# Substitutions in a minibinder against a Marinomonas MarR family regulator

The target was a MarR family winged helix-turn-helix transcriptional regulator from Marinomonas.

Target sequence: MPSNLDESLHRLIHCYKSQVKRTISDSHLDLHIGHIRALKCIRNIPKCSAQVISQRMNLDKSQVARIIKELLSKGHIEKHPNPDNHRSQLLLLTQSGQSVIDTMITLDSTTSAKMTHGLSEQEIKDFKHYAEIMIRNLCE

Starting minibinder: DDDDGRDPTDAELDRQFNEIADEALKIARAIYDRAERESGGDSKALPRAFLSALFIVYFFLRSFFFS

Predicted starting complex, target first:
Amino acid sequence: MPSNLDESLHRLIHCYKSQVKRTISDSHLDLHIGHIRALKCIRNIPKCSAQVISQRMNLDKSQVARIIKELLSKGHIEKHPNPDNHRSQLLLLTQSGQSVIDTMITLDSTTSAKMTHGLSEQEIKDFKHYAEIMIRNLCE
Amino acid sequence: DDDDGRDPTDAELDRQFNEIADEALKIARAIYDRAERESGGDSKALPRAFLSALFIVYFFLRSFFFS
Repeated sequence: MPSNLDESLHRLIHCYKSQVKRTISDSHLDLHIGHIRALKCIRNIPKCSAQVISQRMNLDKSQVARIIKELLSKGHIEKHPNPDNHRSQLLLLTQSGQSVIDTMITLDSTTSAKMTHGLSEQEIKDFKHYAEIMIRNLCE
Repeated sequence: DDDDGRDPTDAELDRQFNEIADEALKIARAIYDRAERESGGDSKALPRAFLSALFIVYFFLRSFFFS
């Protein structure tokens, strides 16, 4: 792999990570990336529980319990009894939790638009095609 | 050890991010290397492969944070 590609990829990784962390910090939501990822699990996974989050994020029970406690305290999620399993509780987003997710979606859309600025429609179409092939190969 | 006040959950998530970034790099390198081997006379193949590698890394990183 040519050195200018490798350098560009590493620079992209660094800039993107820094941009995401800065954006969350500047939002004044007092949340970390762990909170954002957990909120997405709760939004996207039916019958989401602490165990589901632990498995999805590959975090241990104490790490997940801390995240859930903080999200409950900030009013972004709520607990409900699980009718299928008396020993677990279902987690659901509140309206404020959904607003956090909507903010993050907006930031993602803005970043995507900036990254693709200056690319032709055909270049974007070609990339989508390649990405779909690779997603199918990794997710099947 | 990491007793300087850094949250152990943040450290684990940074480690997971680096694993995702490493996988994205492997895929991007494979795509570029394939395009280089198969470029023939197409002068646009390598610039397209370079752009695709950058987008792949971006989409994997975005997936970690926003999917």

All structures and effects on binding described here were estimated by computer, and none was tested experimentally.

1. The first mutant combined A21->W and Y32->I; predicted binding fell far below that of the reference, the best design so far and here the starting one. In the binder's first helix, A21 had rested on target I13, and Y32 on target P2 and L5. The mutant could not be placed reliably on the target. Crowding by tryptophan or loss of the tyrosine ring could have been responsible.

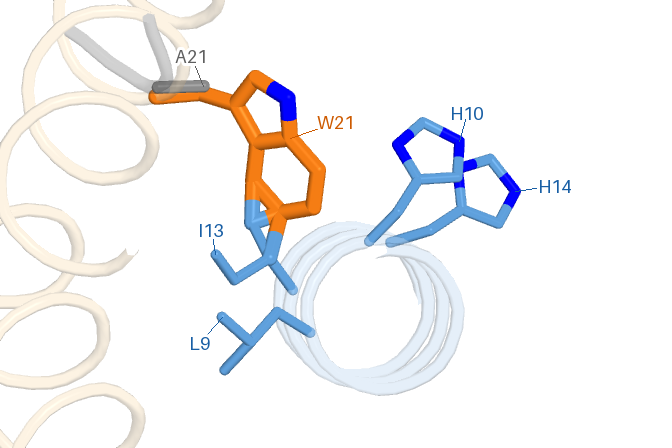
A21->W near target L9, H10, I13 and H14, with the old side chain gray, the new one orange and target residues blue. Throughout, dashed lines are the polar contacts of just the one model drawn; the text counts only contacts that most of the models share.

2. By the model's reckoning, the F55->M mutant was about as good a binder as the reference. In the second helix, F55 had lain against target T116, L119 and F127, whereas methionine met F127 and Y130. A flexible hydrophobic chain apparently could stand in for the ring, but the reference stayed.

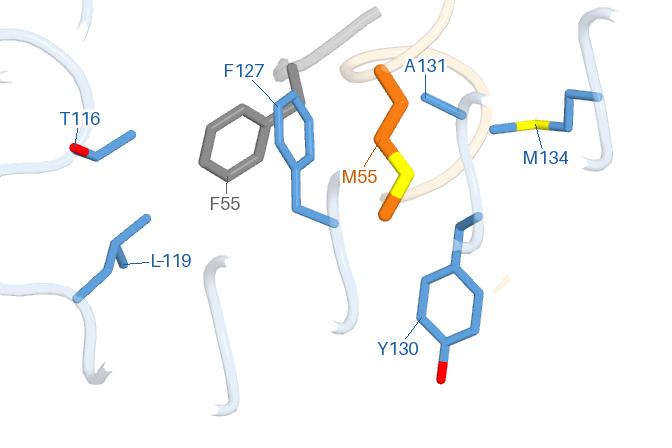
F55->M with target T116, L119, F127 and Y130.

3. With I27->V, the predicted interaction was essentially unaffected. This first-helix isoleucine had only grazed target M134, and valine made no lasting contact, so little seemed to be at stake. The substitution was not kept.

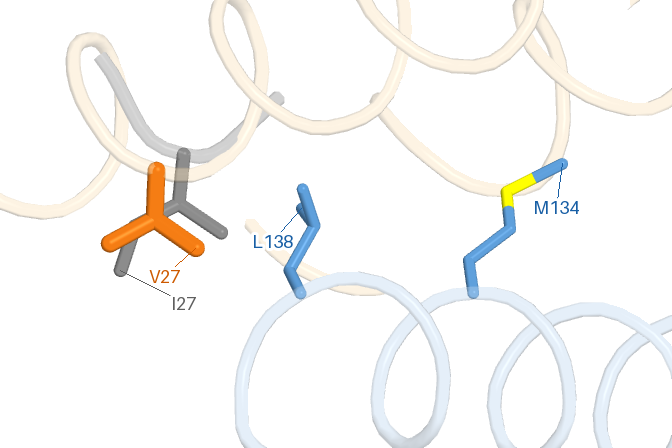
I27->V near target M134 and L138.

4. Taken together, L25->A and F55->M appeared binding-neutral in the model and were set aside. Binder L25, in the first helix, had covered target L9, H10 and I13, while alanine merely brushed L9. Binder M55 retained target L119 and F127. New packing between binder L13 and target M57 may have offset some of the loss.

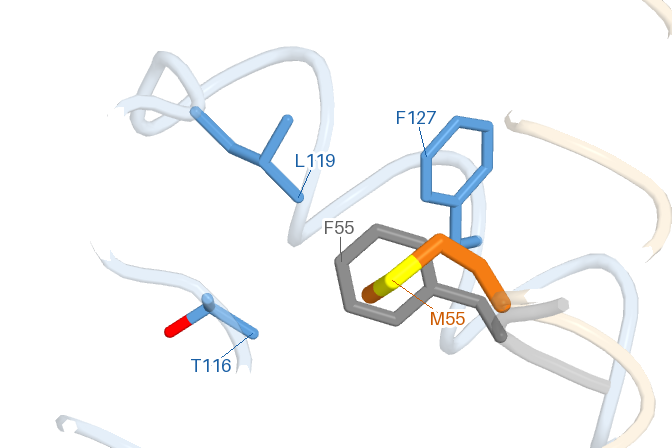
F55->M with target T116, L119 and F127.

5. D14->M with R29->H, both in the first helix, did essentially nothing to predicted binding. Methionine gave up the salt bridges from binder D14 to target K17 and K21. Histidine replaced the salt bridge from binder R29 to target D6 with a hydrogen bond, kept target M1 and added L5. These charge pairs seemed dispensable in this combination, which was not adopted.

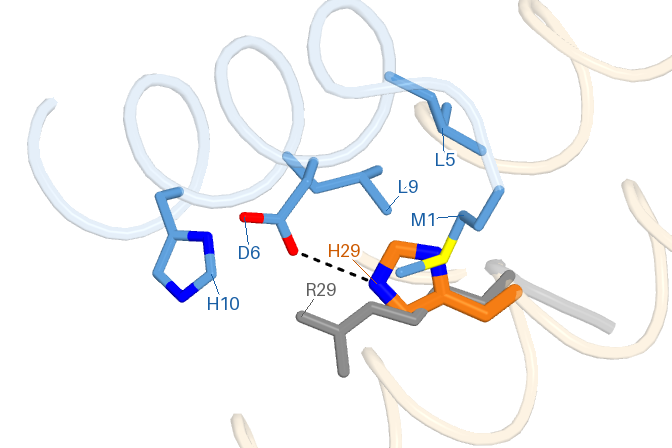
R29->H with target M1, L5 and D6.

6. The next mutant carried R62->P; predicted binding diminished. In the second helix, R62 had packed against target D108 and formed a salt bridge with it. Proline lacks that charge and can disrupt a helix, and either might explain why the discarded mutant had no dependable modeled placement.

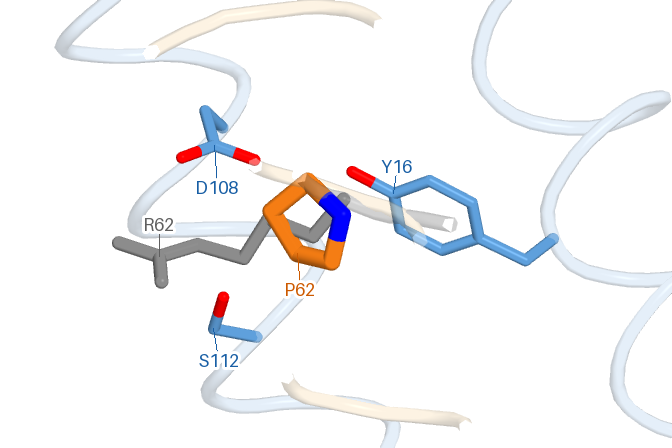
R62->P near target Y16, D108 and S112.

7. The model rated the Y58->P mutant about level with the reference, which stayed. Y58, in the second helix, had contacted target Y16, S112 and M115 and hydrogen-bonded to S112. Proline kept only M115. The contacts did not explain why such a drastic change was tolerated.

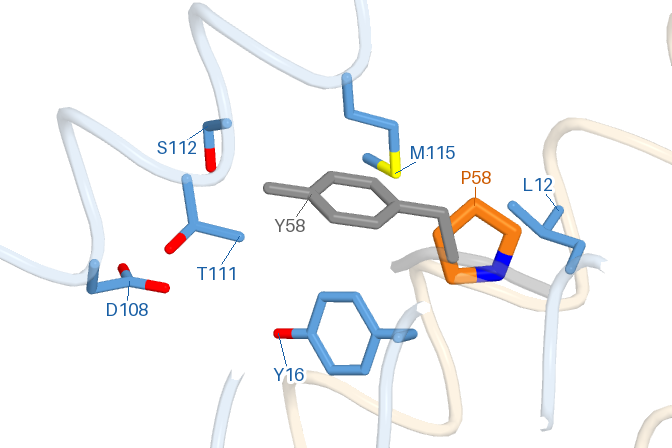
Y58->P near target Y16, S112 and M115.

8. With A21->M and A28->M, the predicted interaction suffered, and both were dropped. These first-helix alanines had sat against target I13 and lightly against target L9, respectively, and the mutant yielded no trustworthy complex. As in mutant 1, position 21 had grown, suggesting limited room there, although neither mutant isolated that change.

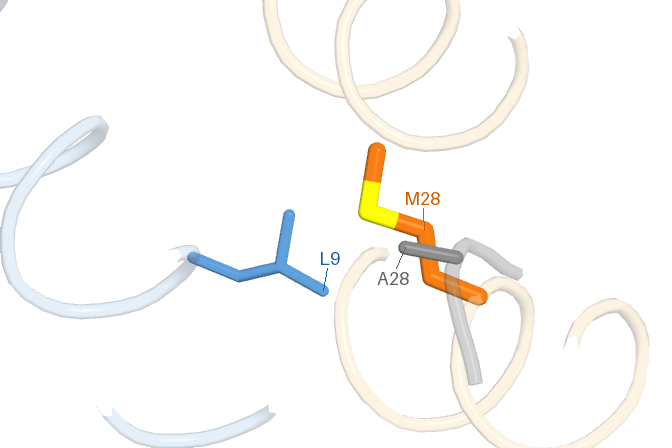
A28->M beside target L9.

9. Taken on its own, R62->F appeared to disfavor binding in the model and was rejected. The arginine's pairing with target D108 was no longer possible, and the binding arrangement became uncertain. Phenylalanine suits a helix better than proline does, so the missing positive charge was the likelier common cause of the two setbacks.

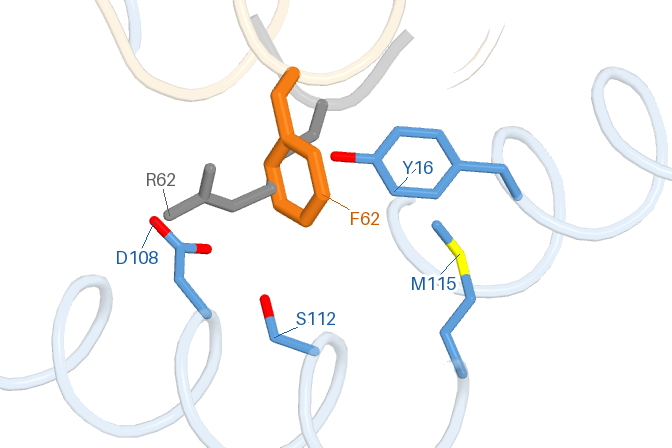
R62->F near target Y16, D108, S112 and M115.

10. Q16->F reduced predicted binding relative to the reference and was not retained. From the first helix, Q16 had hydrogen-bonded to the backbone of target M57 and N58. A phenyl ring cannot supply those bonds, which may be why no convincing complex emerged.

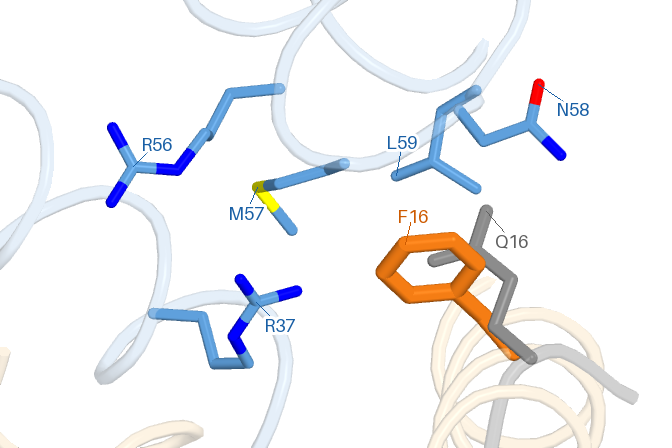
Q16->F near target M57, N58 and L59.

11. The next mutant carried L25->I; predicted binding was enhanced, and it became the reference. Isoleucine met the same target residues as leucine, L9, H10 and I13, while a few contacts elsewhere lapsed, including binder D14 with target K21. Branching nearer the backbone may have improved the fit, but the contacts alone did not account for the gain.

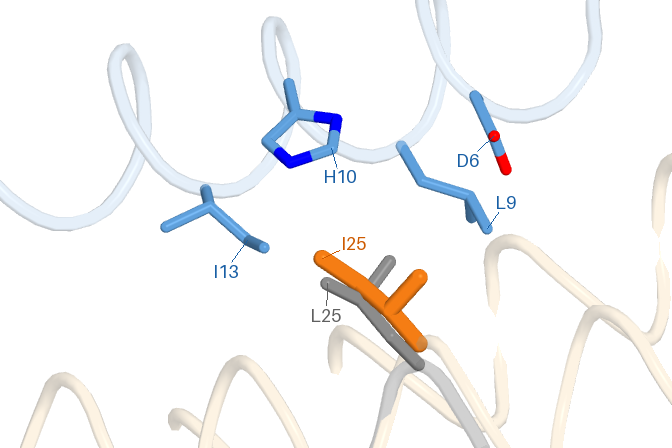
L25->I with target L9, H10 and I13.

12. By the model's reckoning, S67->G bound about as well as the new reference and was not taken forward. The binder's last residue had skimmed target R56 as serine and skimmed target K40 as glycine. This end of the chain probably contributed little.

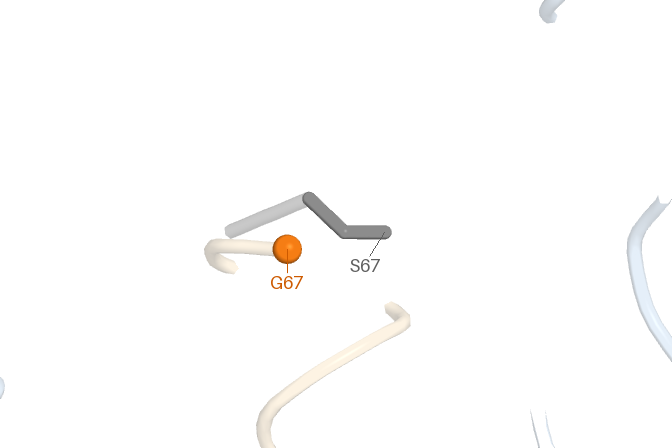
S67->G, with no target residue close enough to be drawn.

13. The predicted interaction benefited from L13->M, which joined L25->I in the reference. Early in the binder's first helix, leucine had packed on target L59, and methionine extended this to G34, R37 and M57. Its longer, unbranched chain plausibly followed that surface better. Nearby, binder D7 and D10 gained contact with target H32, although D7 also approached the like-charged target E70.

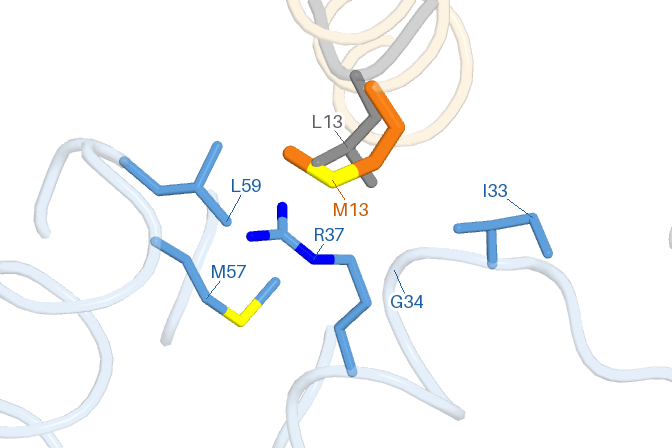
L13->M with target G34, R37, M57 and L59.

14. Taken together, D2->E and I31->V appeared to favor binding in the model, and both entered the reference. Binder position 2, in the opening loop, had no persistent target contact with either acid. In the first helix, V31 settled against target M134, which I31 had scarcely reached, and binder Y58 regained packing on target S112. The smaller side chain may have allowed a closer approach, but neither substitution was tested alone.

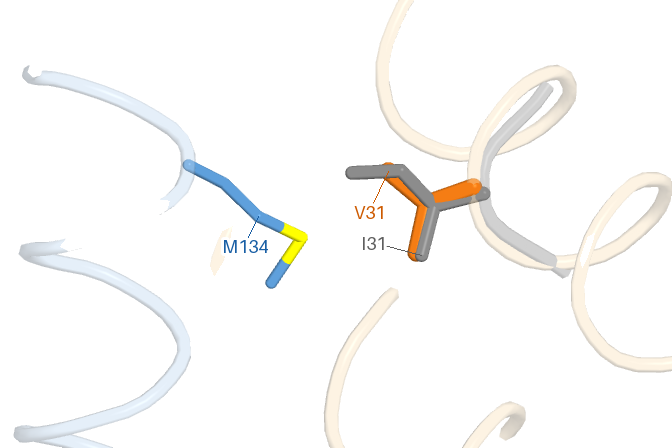
I31->V beside target M134.

15. F65->V improved predicted binding and was carried forward. Near the end of the second helix, F65 had pressed against target Y16, V20 and I33, whereas valine only lightly touched Y16, V20, I36 and R37. Binder F17 gained packing on target Y16, so removing the bulky ring may have let its neighbors seat better.

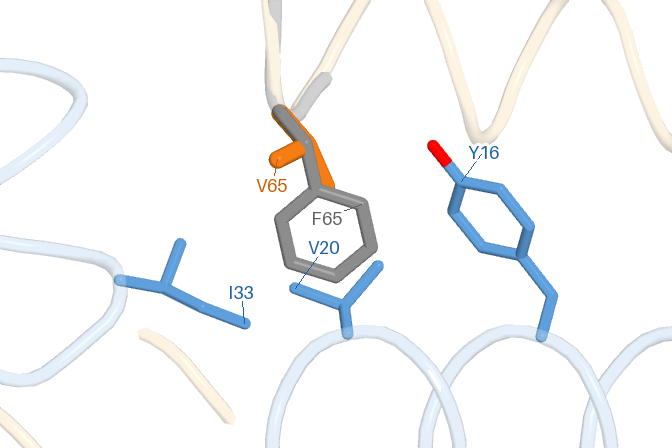
F65->V near target Y16, V20 and I33.

16. The mutant T9->V left predicted binding essentially preserved, and the reference stood. At the start of the first helix, threonine had contacted target H32 and I67, and the similarly shaped valine kept both and added Q63. Shape seemed to matter more here than the hydroxyl group.

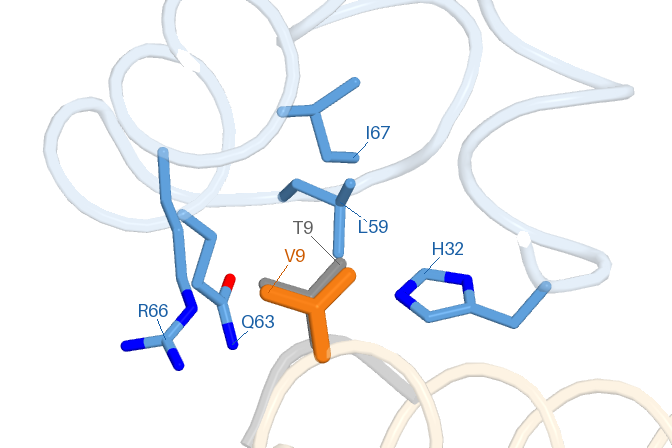
T9->V with target H32, Q63 and I67.

The best design overall was mutant 15, carrying D2->E, L13->M, L25->I, I31->V and F65->V. It was predicted to bind far better than the starting design, with a confidently modeled interface.

Final minibinder: DEDDGRDPTDAEMDRQFNEIADEAIKIARAVYDRAERESGGDSKALPRAFLSALFIVYFFLRSFVFS

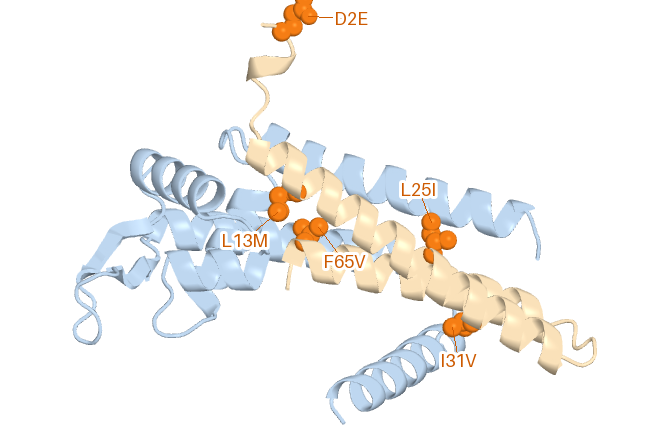
The final complex, with the target pale blue, the binder pale orange and side chains that differ from the start as orange spheres.

The predictions favored a mostly hydrophobic face against target L5, L9, L12, I13 and Y16, supplied by binder F17, A21, I25, Y32, F50, L54, V57 and L61. At the end of the second helix, binder F64 and F66 added packing and backbone hydrogen bonds to target R37 and K40. Many of these positions were never varied, so their importance was inferred from contacts alone. The clearest polar preferences were for arginine at binder position 62, facing target D108, and glutamine at 16, facing the backbone of target M57 and N58.

Fit seemed to count for more than bulk. The model preferred isoleucine at binder position 25, flexible methionine at 13, the smaller valine at 65 and possibly valine at 31, while positions 9, 27, 55, 58 and 67 tolerated the substitutions tried. The predictions argued against replacing Q16 with an aromatic ring, removing the positive charge at 62 and, more tentatively, enlarging A21.